Client: The target is a DUF7793 domain-containing protein from Flavobacteriaceae: MKAENAYASFEIKEGVLFFIYKEGIDIDLATARKIVSFRLNYQKGKKYPVLCNVNGIRSIDVNARRFLATEGSVLIKAVALVSDTPLSLILSEIFIKGNSPTVPARVCINEKEGMDYLSEFL

The starting antibody Fv, numbered sequentially along each chain, is: VH: EVQLVQSGAEVKKPGSSVKVSCKASGYTFTSGTISWVRQAPGQGLEWMGEIKPANGDTYYAQKFQGRVTITADESTSTAYMELSSLRSEDTAVYYCARSKRYLGALEYWGQGTLVTVSS VL: NFMLTQPHSVSESPGKTVTISCTRSSGNIEDLYVQWYQQRPGSAPTTVIYRDTERPSGVPDRFSGSIDSSSNSASLTISGLKTEDEADYYCQSLDFTTLERVFGGGTKLTVL

In silico complex, binder last:
């Protein structure tokens, strides 16, 4: 039902995968690969729209961003990046603008806006 | 429609403070952010800071850190900007502006408030 | 910590096309979105372009925005110039280090 590791927590509610990064997380490529591997095991082969809260990210390097936007999007129907601080909003804009995600993606300021967007992908 | 109505012009002496108000209407006040931007006579735009009224979190430009205080009163849908230790260089039109999110496009602007600092 | 440099003034005849440049002094212009604001004399600014190339509802399609990574600049292009386009124009970008909005110096457009 709910799961977590050192980097994030995961919960499926109302057909949406809620993905919340832990506070103060630095993400390099090796960390991004571990996070995606855990997410894929949690999803058990089923695609979901993902509500991804990125407020906890302190840093994410260019190789990690590229990976997450491409290979790391496996089994994702669409992603809402919930960003509610200046840092998280800038990181989310760089992610989308700089990496051309392979799935539909949108920066959202809260969970409600994110769920509204993701409703189109249920 | 969305309106931001600011308080009237002020004349201040050096060393004093000014507090400008910005009353919002036509949208949910706690949705998005309010920025303050100033414009000295004949010059360009300068961002001072930004508040999220929903939780009161505030971010300031480094130039104004320590002199500017931005607040919001949800009950009256009003944002405030207070600038202290005024100097003649602070003579400007002060605008409030609304964005859907931090650092997003400034979609709606108040009419501006002229603050004149003279001895 | 960077500057956005715009020409101080530009002028052009009605019906013609003008381009206003906005050059970023350090960091890559393409990394973060650029907005463009129009300010007519005595009025508050209004948004004419956001997210590099997008127009708000109500802004004529003769206004367009673009990014040129090789010159590290953004551009606002106004085709079919009308006298009502006479205004000051400001570009705006973001400083990733300080988390601040940064405006260009502004360009006065005169339509002769």

Consultant: All the structures and binding effects here are predictions, and none is a measurement.

Client: The first step is Y to N at VH position 102, in CDR-H3, where the tyrosine rests against target D84, T85 and P86. How does it compare with the start?

Consultant: It probably underperforms by a wide margin. No reliable bound arrangement emerges, suggesting that asparagine is too small and polar to replace a ring covering the target's loop-to-helix junction. The start remains the baseline.

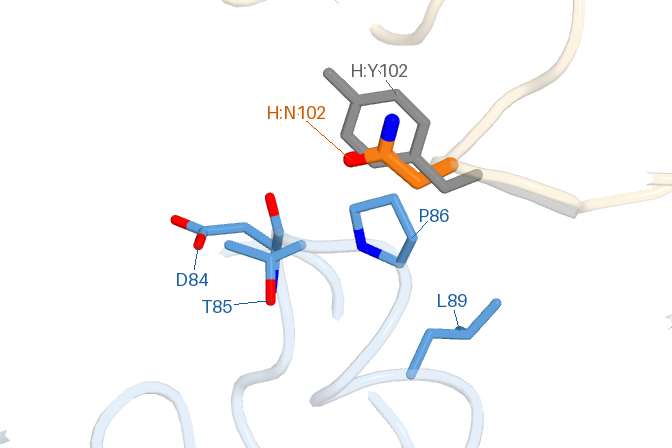
Y to N at VH position 102, with the old side chain gray, the new one orange, and target D84, T85, P86 and L89 blue. The close-ups each come from a single predicted structure, whose polar contacts are dashed; the text goes by what most predictions agree on, which may be fewer bonds.

Client: VL Y33, in CDR-L1, lies against target E93 and K97. Does binding survive Y to F at position 33 intact?

Consultant: No, it is predicted to weaken sharply, and the complex becomes uncertain. Phenylalanine lacks only the hydroxyl, so that group probably makes a useful polar interaction with this charged stretch of helix.

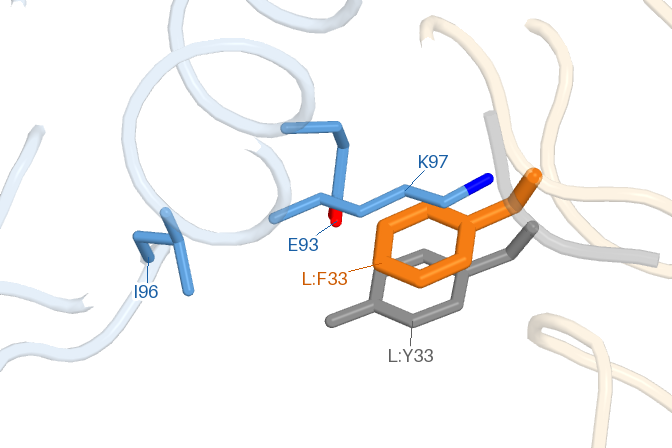
Y to F at VL position 33, beside target E93, I96 and K97.

Client: Back at the VH tyrosine covering target D84, T85 and P86, does Y to W at position 102 reduce binding?

Consultant: No, it increases predicted binding, and this becomes the baseline. Tryptophan hydrogen-bonds to the backbone of target D84 and contacts T85, P86 and L89. Next door, VH R101 gains a hydrogen bond to the target's V107 backbone. The larger ring likely helps by combining a broad surface with a well-placed NH donor.

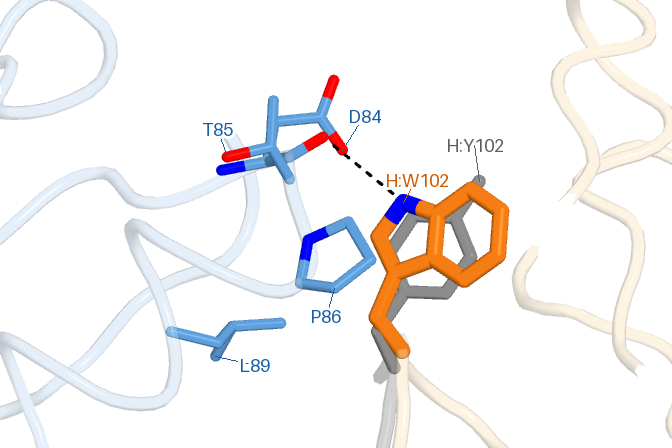
Y to W at VH position 102, beside target D84, T85, P86 and L89.

Client: VH K100 only grazes target I109. Would K to L at position 100 be worth keeping?

Consultant: No, predicted binding declines steeply, with no dependable placement of the antibody. So slight a contact does not explain that, though the lysine may support the shape of CDR-H3.

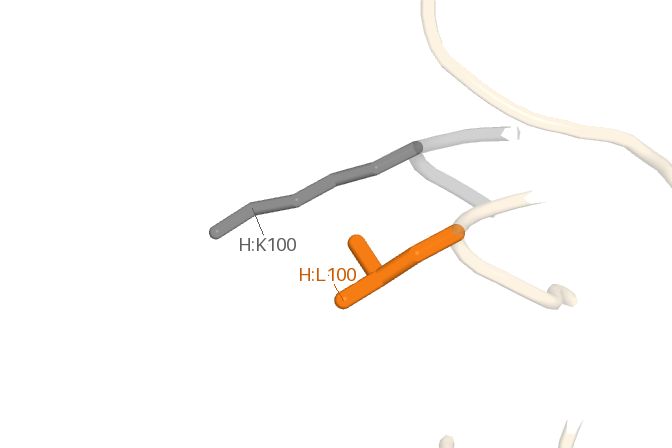
K to L at VH position 100, with no target residue near enough to show.

Client: VH L103 sits against target P86 and I90, while VL D52 forms a salt bridge with target K97. Evaluate L to S at VH position 103 together with D to I at VL position 52.

Consultant: The pair probably falls far below the baseline, and its binding geometry is unresolved. Serine gives up hydrophobic surface and isoleucine cannot pair with a charge, so either or both could be responsible.

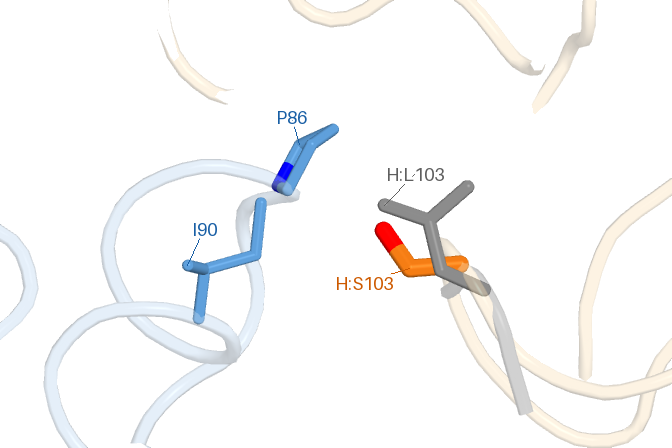
L to S at VH position 103, beside target P86 and I90.

Client: VL L94, in CDR-L3, just brushes target I90. Does binding survive L to I at position 94?

Consultant: No, it is expected to weaken greatly, and no convincing complex forms in the prediction. The contacts offer little explanation. Isoleucine branches closer to the backbone, which might disturb the loop.

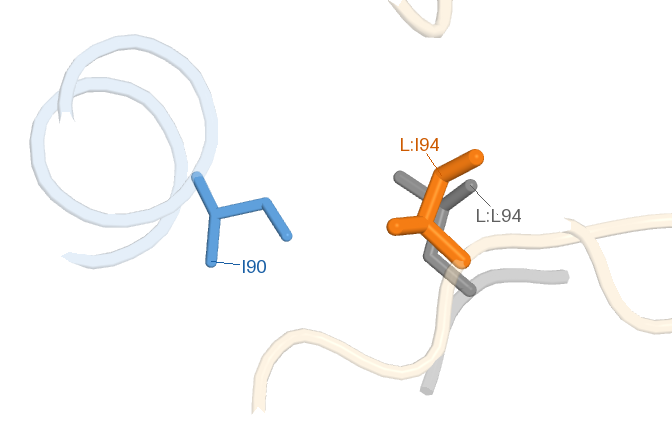
L to I at VL position 94, overlaid on the earlier design's pose beside target I90.

Client: VL E30 makes a backbone hydrogen bond to target K97, and VL L99 contacts target P86 and L87. Do E to G at position 30 and L to V at position 99 together reduce binding?

Consultant: No, they increase it in the prediction, and both join the baseline. Each position keeps its contacts, and VL L94 now settles against target I90. The smaller valine may let CDR-L3 sit closer, or glycine may relax CDR-L1, but the credit cannot be divided.

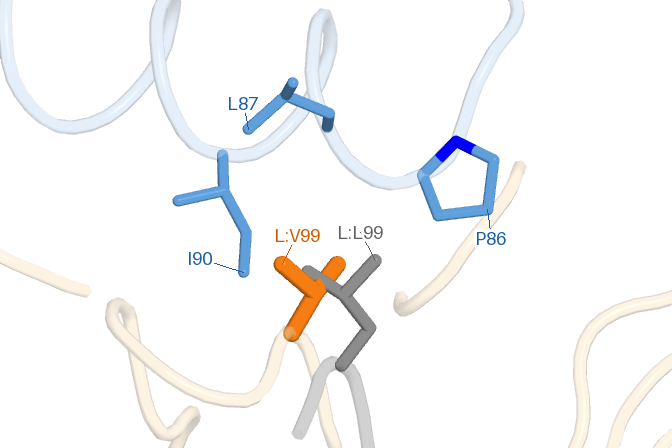
L to V at VL position 99, beside target P86, L87 and I90.

Client: VH K52, in CDR-H2, touches target D84 and forms a salt bridge with it. If K to Q at position 52 were adopted, would it be worth keeping?

Consultant: No, computed binding drops heavily. Glutamine finds no lasting contact with the target. Being shorter and neutral, it presumably cannot replace the charge pairing with this acidic loop residue.

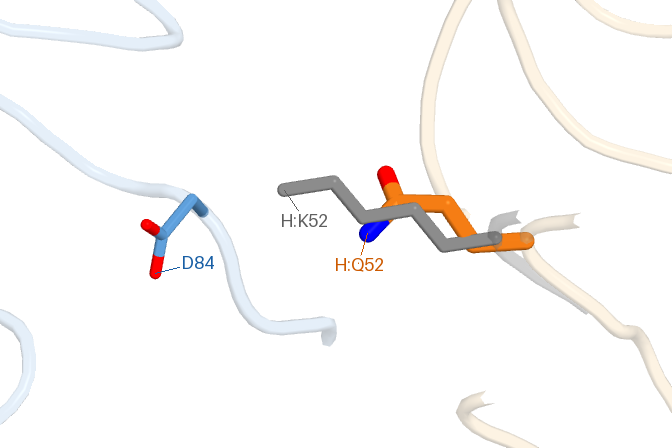
K to Q at VH position 52, beside target D84.

Client: VH Y59, also in CDR-H2, leans on target P86. How does Y to F at position 59 compare with the baseline?

Consultant: It probably underperforms. The ring still meets P86, but VH R101 loses its hydrogen bond to the target's V107 backbone. The hydroxyl may help set how VH sits, although that link is indirect.

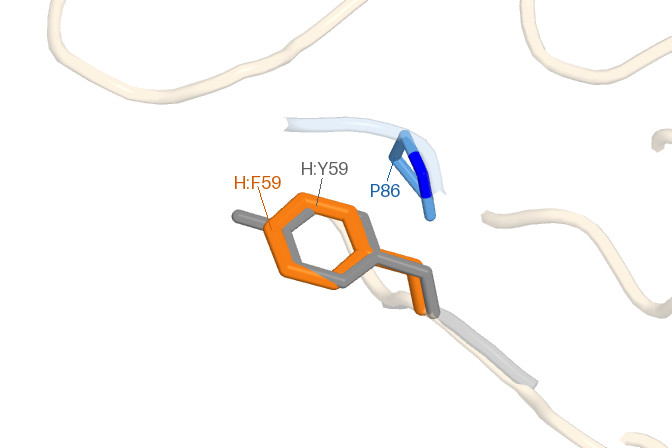
Y to F at VH position 59, beside target P86.

Client: Take K to Y at VH position 52, the salt-bridge partner of target D84, with G to L at VL position 30, whose backbone bonds to target K97. Does binding come through intact?

Consultant: No, it is predicted to weaken severely. The tyrosine contacts target I109 and hydrogen-bonds to N110, VH W102 also reaches I109, and VL L30 keeps the backbone bond. The missing D84 salt bridge is the likeliest cause, given the glutamine result, but the leucine may contribute.

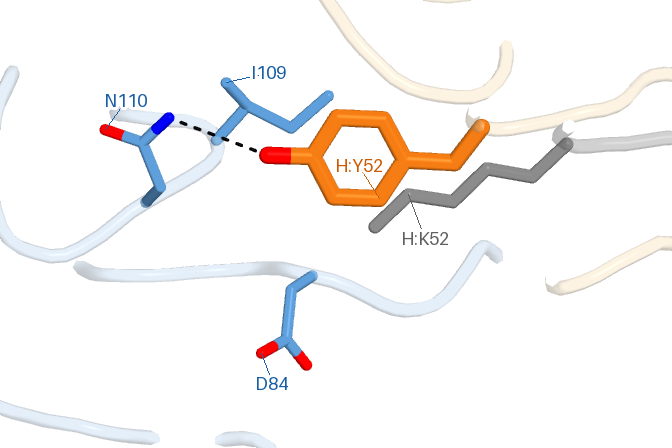
K to Y at VH position 52, with target D84, I109 and N110.

Client: VL L32 nestles against target I90, E93 and I94, with a backbone hydrogen bond to K97. Does L to S at position 32 reduce binding?

Consultant: Yes, the predicted reduction is large, and the antibody cannot be placed with confidence. Leucine spans neighbouring turns of the target helix, and a small polar serine probably leaves those isoleucines poorly covered.

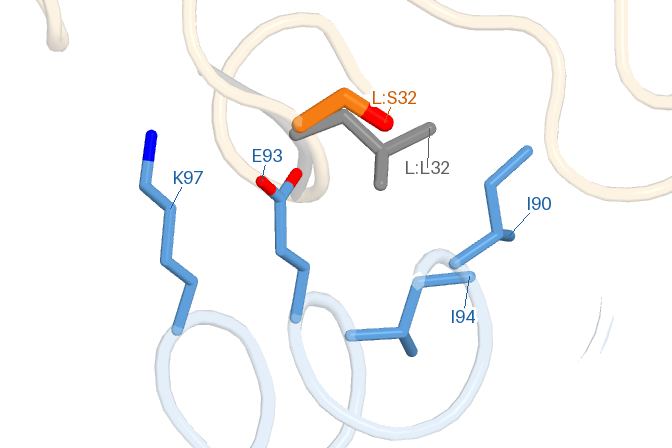
L to S at VL position 32, overlaid on the earlier design's pose with target I90, E93, I94 and K97.

Client: VL G30 holds target K97 through its backbone. Would G to N at position 30 be worth adopting?

Consultant: Not especially; predicted binding barely changes, so glycine stays. Asparagine makes the same bond, as do glutamate and leucine, which fits a contact that needs no particular side chain.

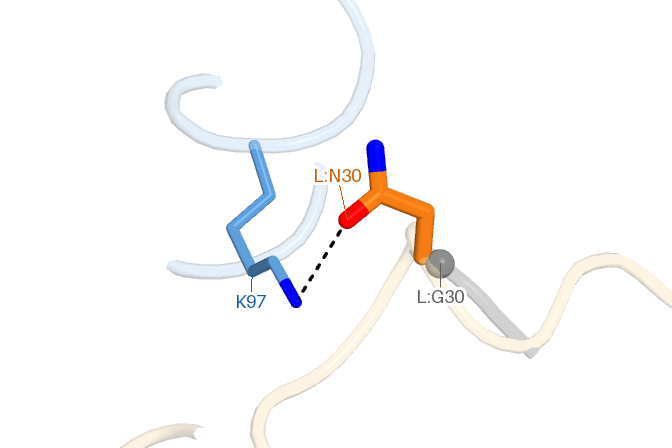
G to N at VL position 30, beside target K97.

Client: VH R101 lies along target L89 and I109, hydrogen-bonds to the V107 backbone and forms a salt bridge with E113. Evaluate R to Y at position 101.

Consultant: It probably underperforms the baseline. Tyrosine preserves the contacts with L89 and I109 but makes neither polar interaction. Arginine seems to suit the site by offering both a long nonpolar stem and a charged, hydrogen-bonding tip.

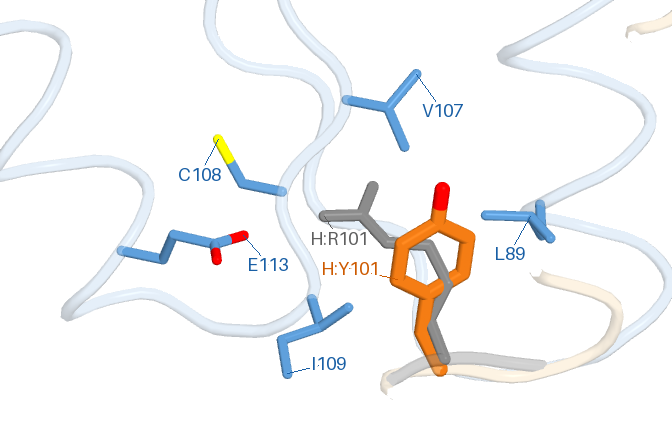
R to Y at VH position 101, with target L89, V107, C108, I109 and E113.

Client: Suppose that same arginine goes from R to G at VH position 101, alongside F to E at VL position 96, where phenylalanine contacts target I90, L91 and I94. Does binding survive?

Consultant: Yes, it is predicted to stay about level, and the baseline is unchanged. VH G101 only skims target I109, VL E96 only skims target I90 and I94, and VL V99 loses target L87. Meanwhile, VH L103 gains target L89, and VL R51 bonds to the target's V107 backbone, though near the like charge of target R106. These gains and losses may cancel, so neither substitution is necessarily neutral alone.

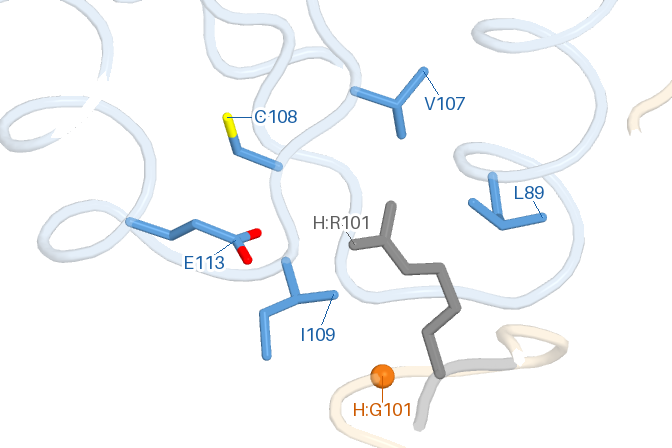
R to G at VH position 101, with target L89, V107, C108, I109 and E113.

Client: VH Y59 rests on target P86, and VL D95 scarcely reaches target I90. Do Y to M at VH position 59 and D to V at VL position 95 reduce binding?

Consultant: Yes, modelled binding falls. Both positions keep much the same contacts, which leaves the cause unclear. A preference for tyrosine at VH position 59 would fit the phenylalanine result, but the valine could also matter.

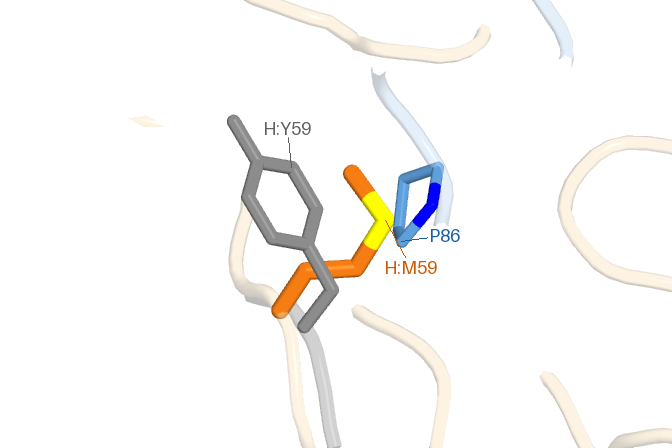
Y to M at VH position 59, beside target P86.

Client: VH W102 covers target D84, T85, P86 and L89 and bonds to the D84 backbone. Would W to T at position 102 be worth keeping?

Consultant: No, expected binding declines drastically, leaving no trustworthy bound structure. As with asparagine, a small polar side chain apparently cannot cover the surface that an aromatic ring does.

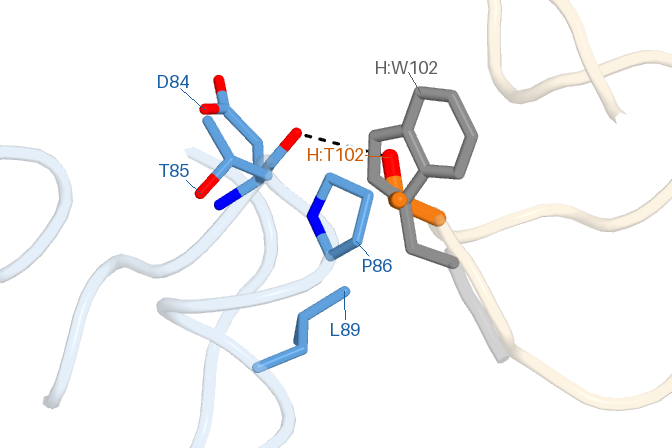
W to T at VH position 102, beside target D84, T85, P86 and L89.

Client: How does F to E at VL position 96 compare on its own, replacing the ring that touches target I90, L91 and I94?

Consultant: It probably outperforms the baseline, and it is carried forward. Glutamate keeps a firm contact only with I94, so packing does not explain the gain. The position may be exposed enough to favor a charge, perhaps helped by nearby target R65. The result also suggests that glycine at VH position 101 offsets this benefit when the two are paired.

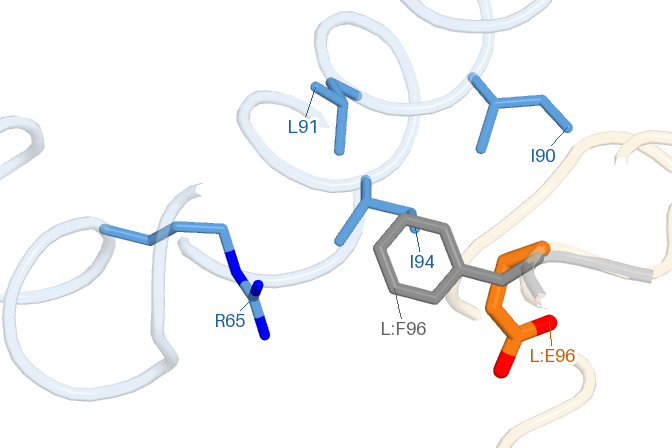
F to E at VL position 96, with target R65, I90, L91 and I94.

Client: Which design comes out best overall?

Consultant: It combines Y to W at VH position 102 with three VL substitutions: E to G at position 30, F to E at position 96 and L to V at position 99. Its predicted binding is far better than the start's, and its interface is confidently modelled: VH: EVQLVQSGAEVKKPGSSVKVSCKASGYTFTSGTISWVRQAPGQGLEWMGEIKPANGDTYYAQKFQGRVTITADESTSTAYMELSSLRSEDTAVYYCARSKRWLGALEYWGQGTLVTVSS VL: NFMLTQPHSVSESPGKTVTISCTRSSGNIGDLYVQWYQQRPGSAPTTVIYRDTERPSGVPDRFSGSIDSSSNSASLTISGLKTEDEADYYCQSLDETTVERVFGGGTKLTVL

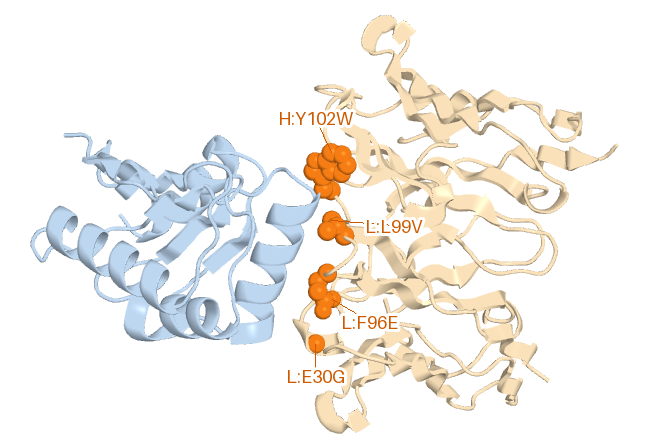
The whole final complex, with the target pale blue, the binder pale orange and side chains that differ from the start as orange spheres.

Client: What does this target want from a binder?

Consultant: The predictions favor hydrophobic cover along the target's helical surface from P86 to I94, with a salt bridge at each end: VH K52 to target D84, and VL D52 to target K97. VH L103 and VL L32, L94 and V99 supply much of that cover, although VH L103, VL D52 and VL V99 are judged only from paired substitutions.

They also favor side chains that combine packing with a polar group. That means tryptophan at VH position 102 for the target's D84 backbone, arginine at VH position 101 for its V107 backbone, tyrosine at VL position 33 beside its E93 and K97, and tyrosine at VH position 59 over its P86. VL position 30 works through its backbone and accepts glycine or asparagine, while VL position 96 does better with glutamate than phenylalanine.

The predictions argue against small polar residues at VH position 102 or VL position 32, removing the lysine at VH position 52, and stripping the hydroxyl from either tyrosine. Even marginal contacts call for care, since leucine at VH position 100 and isoleucine at VL position 94 each carry a large predicted cost.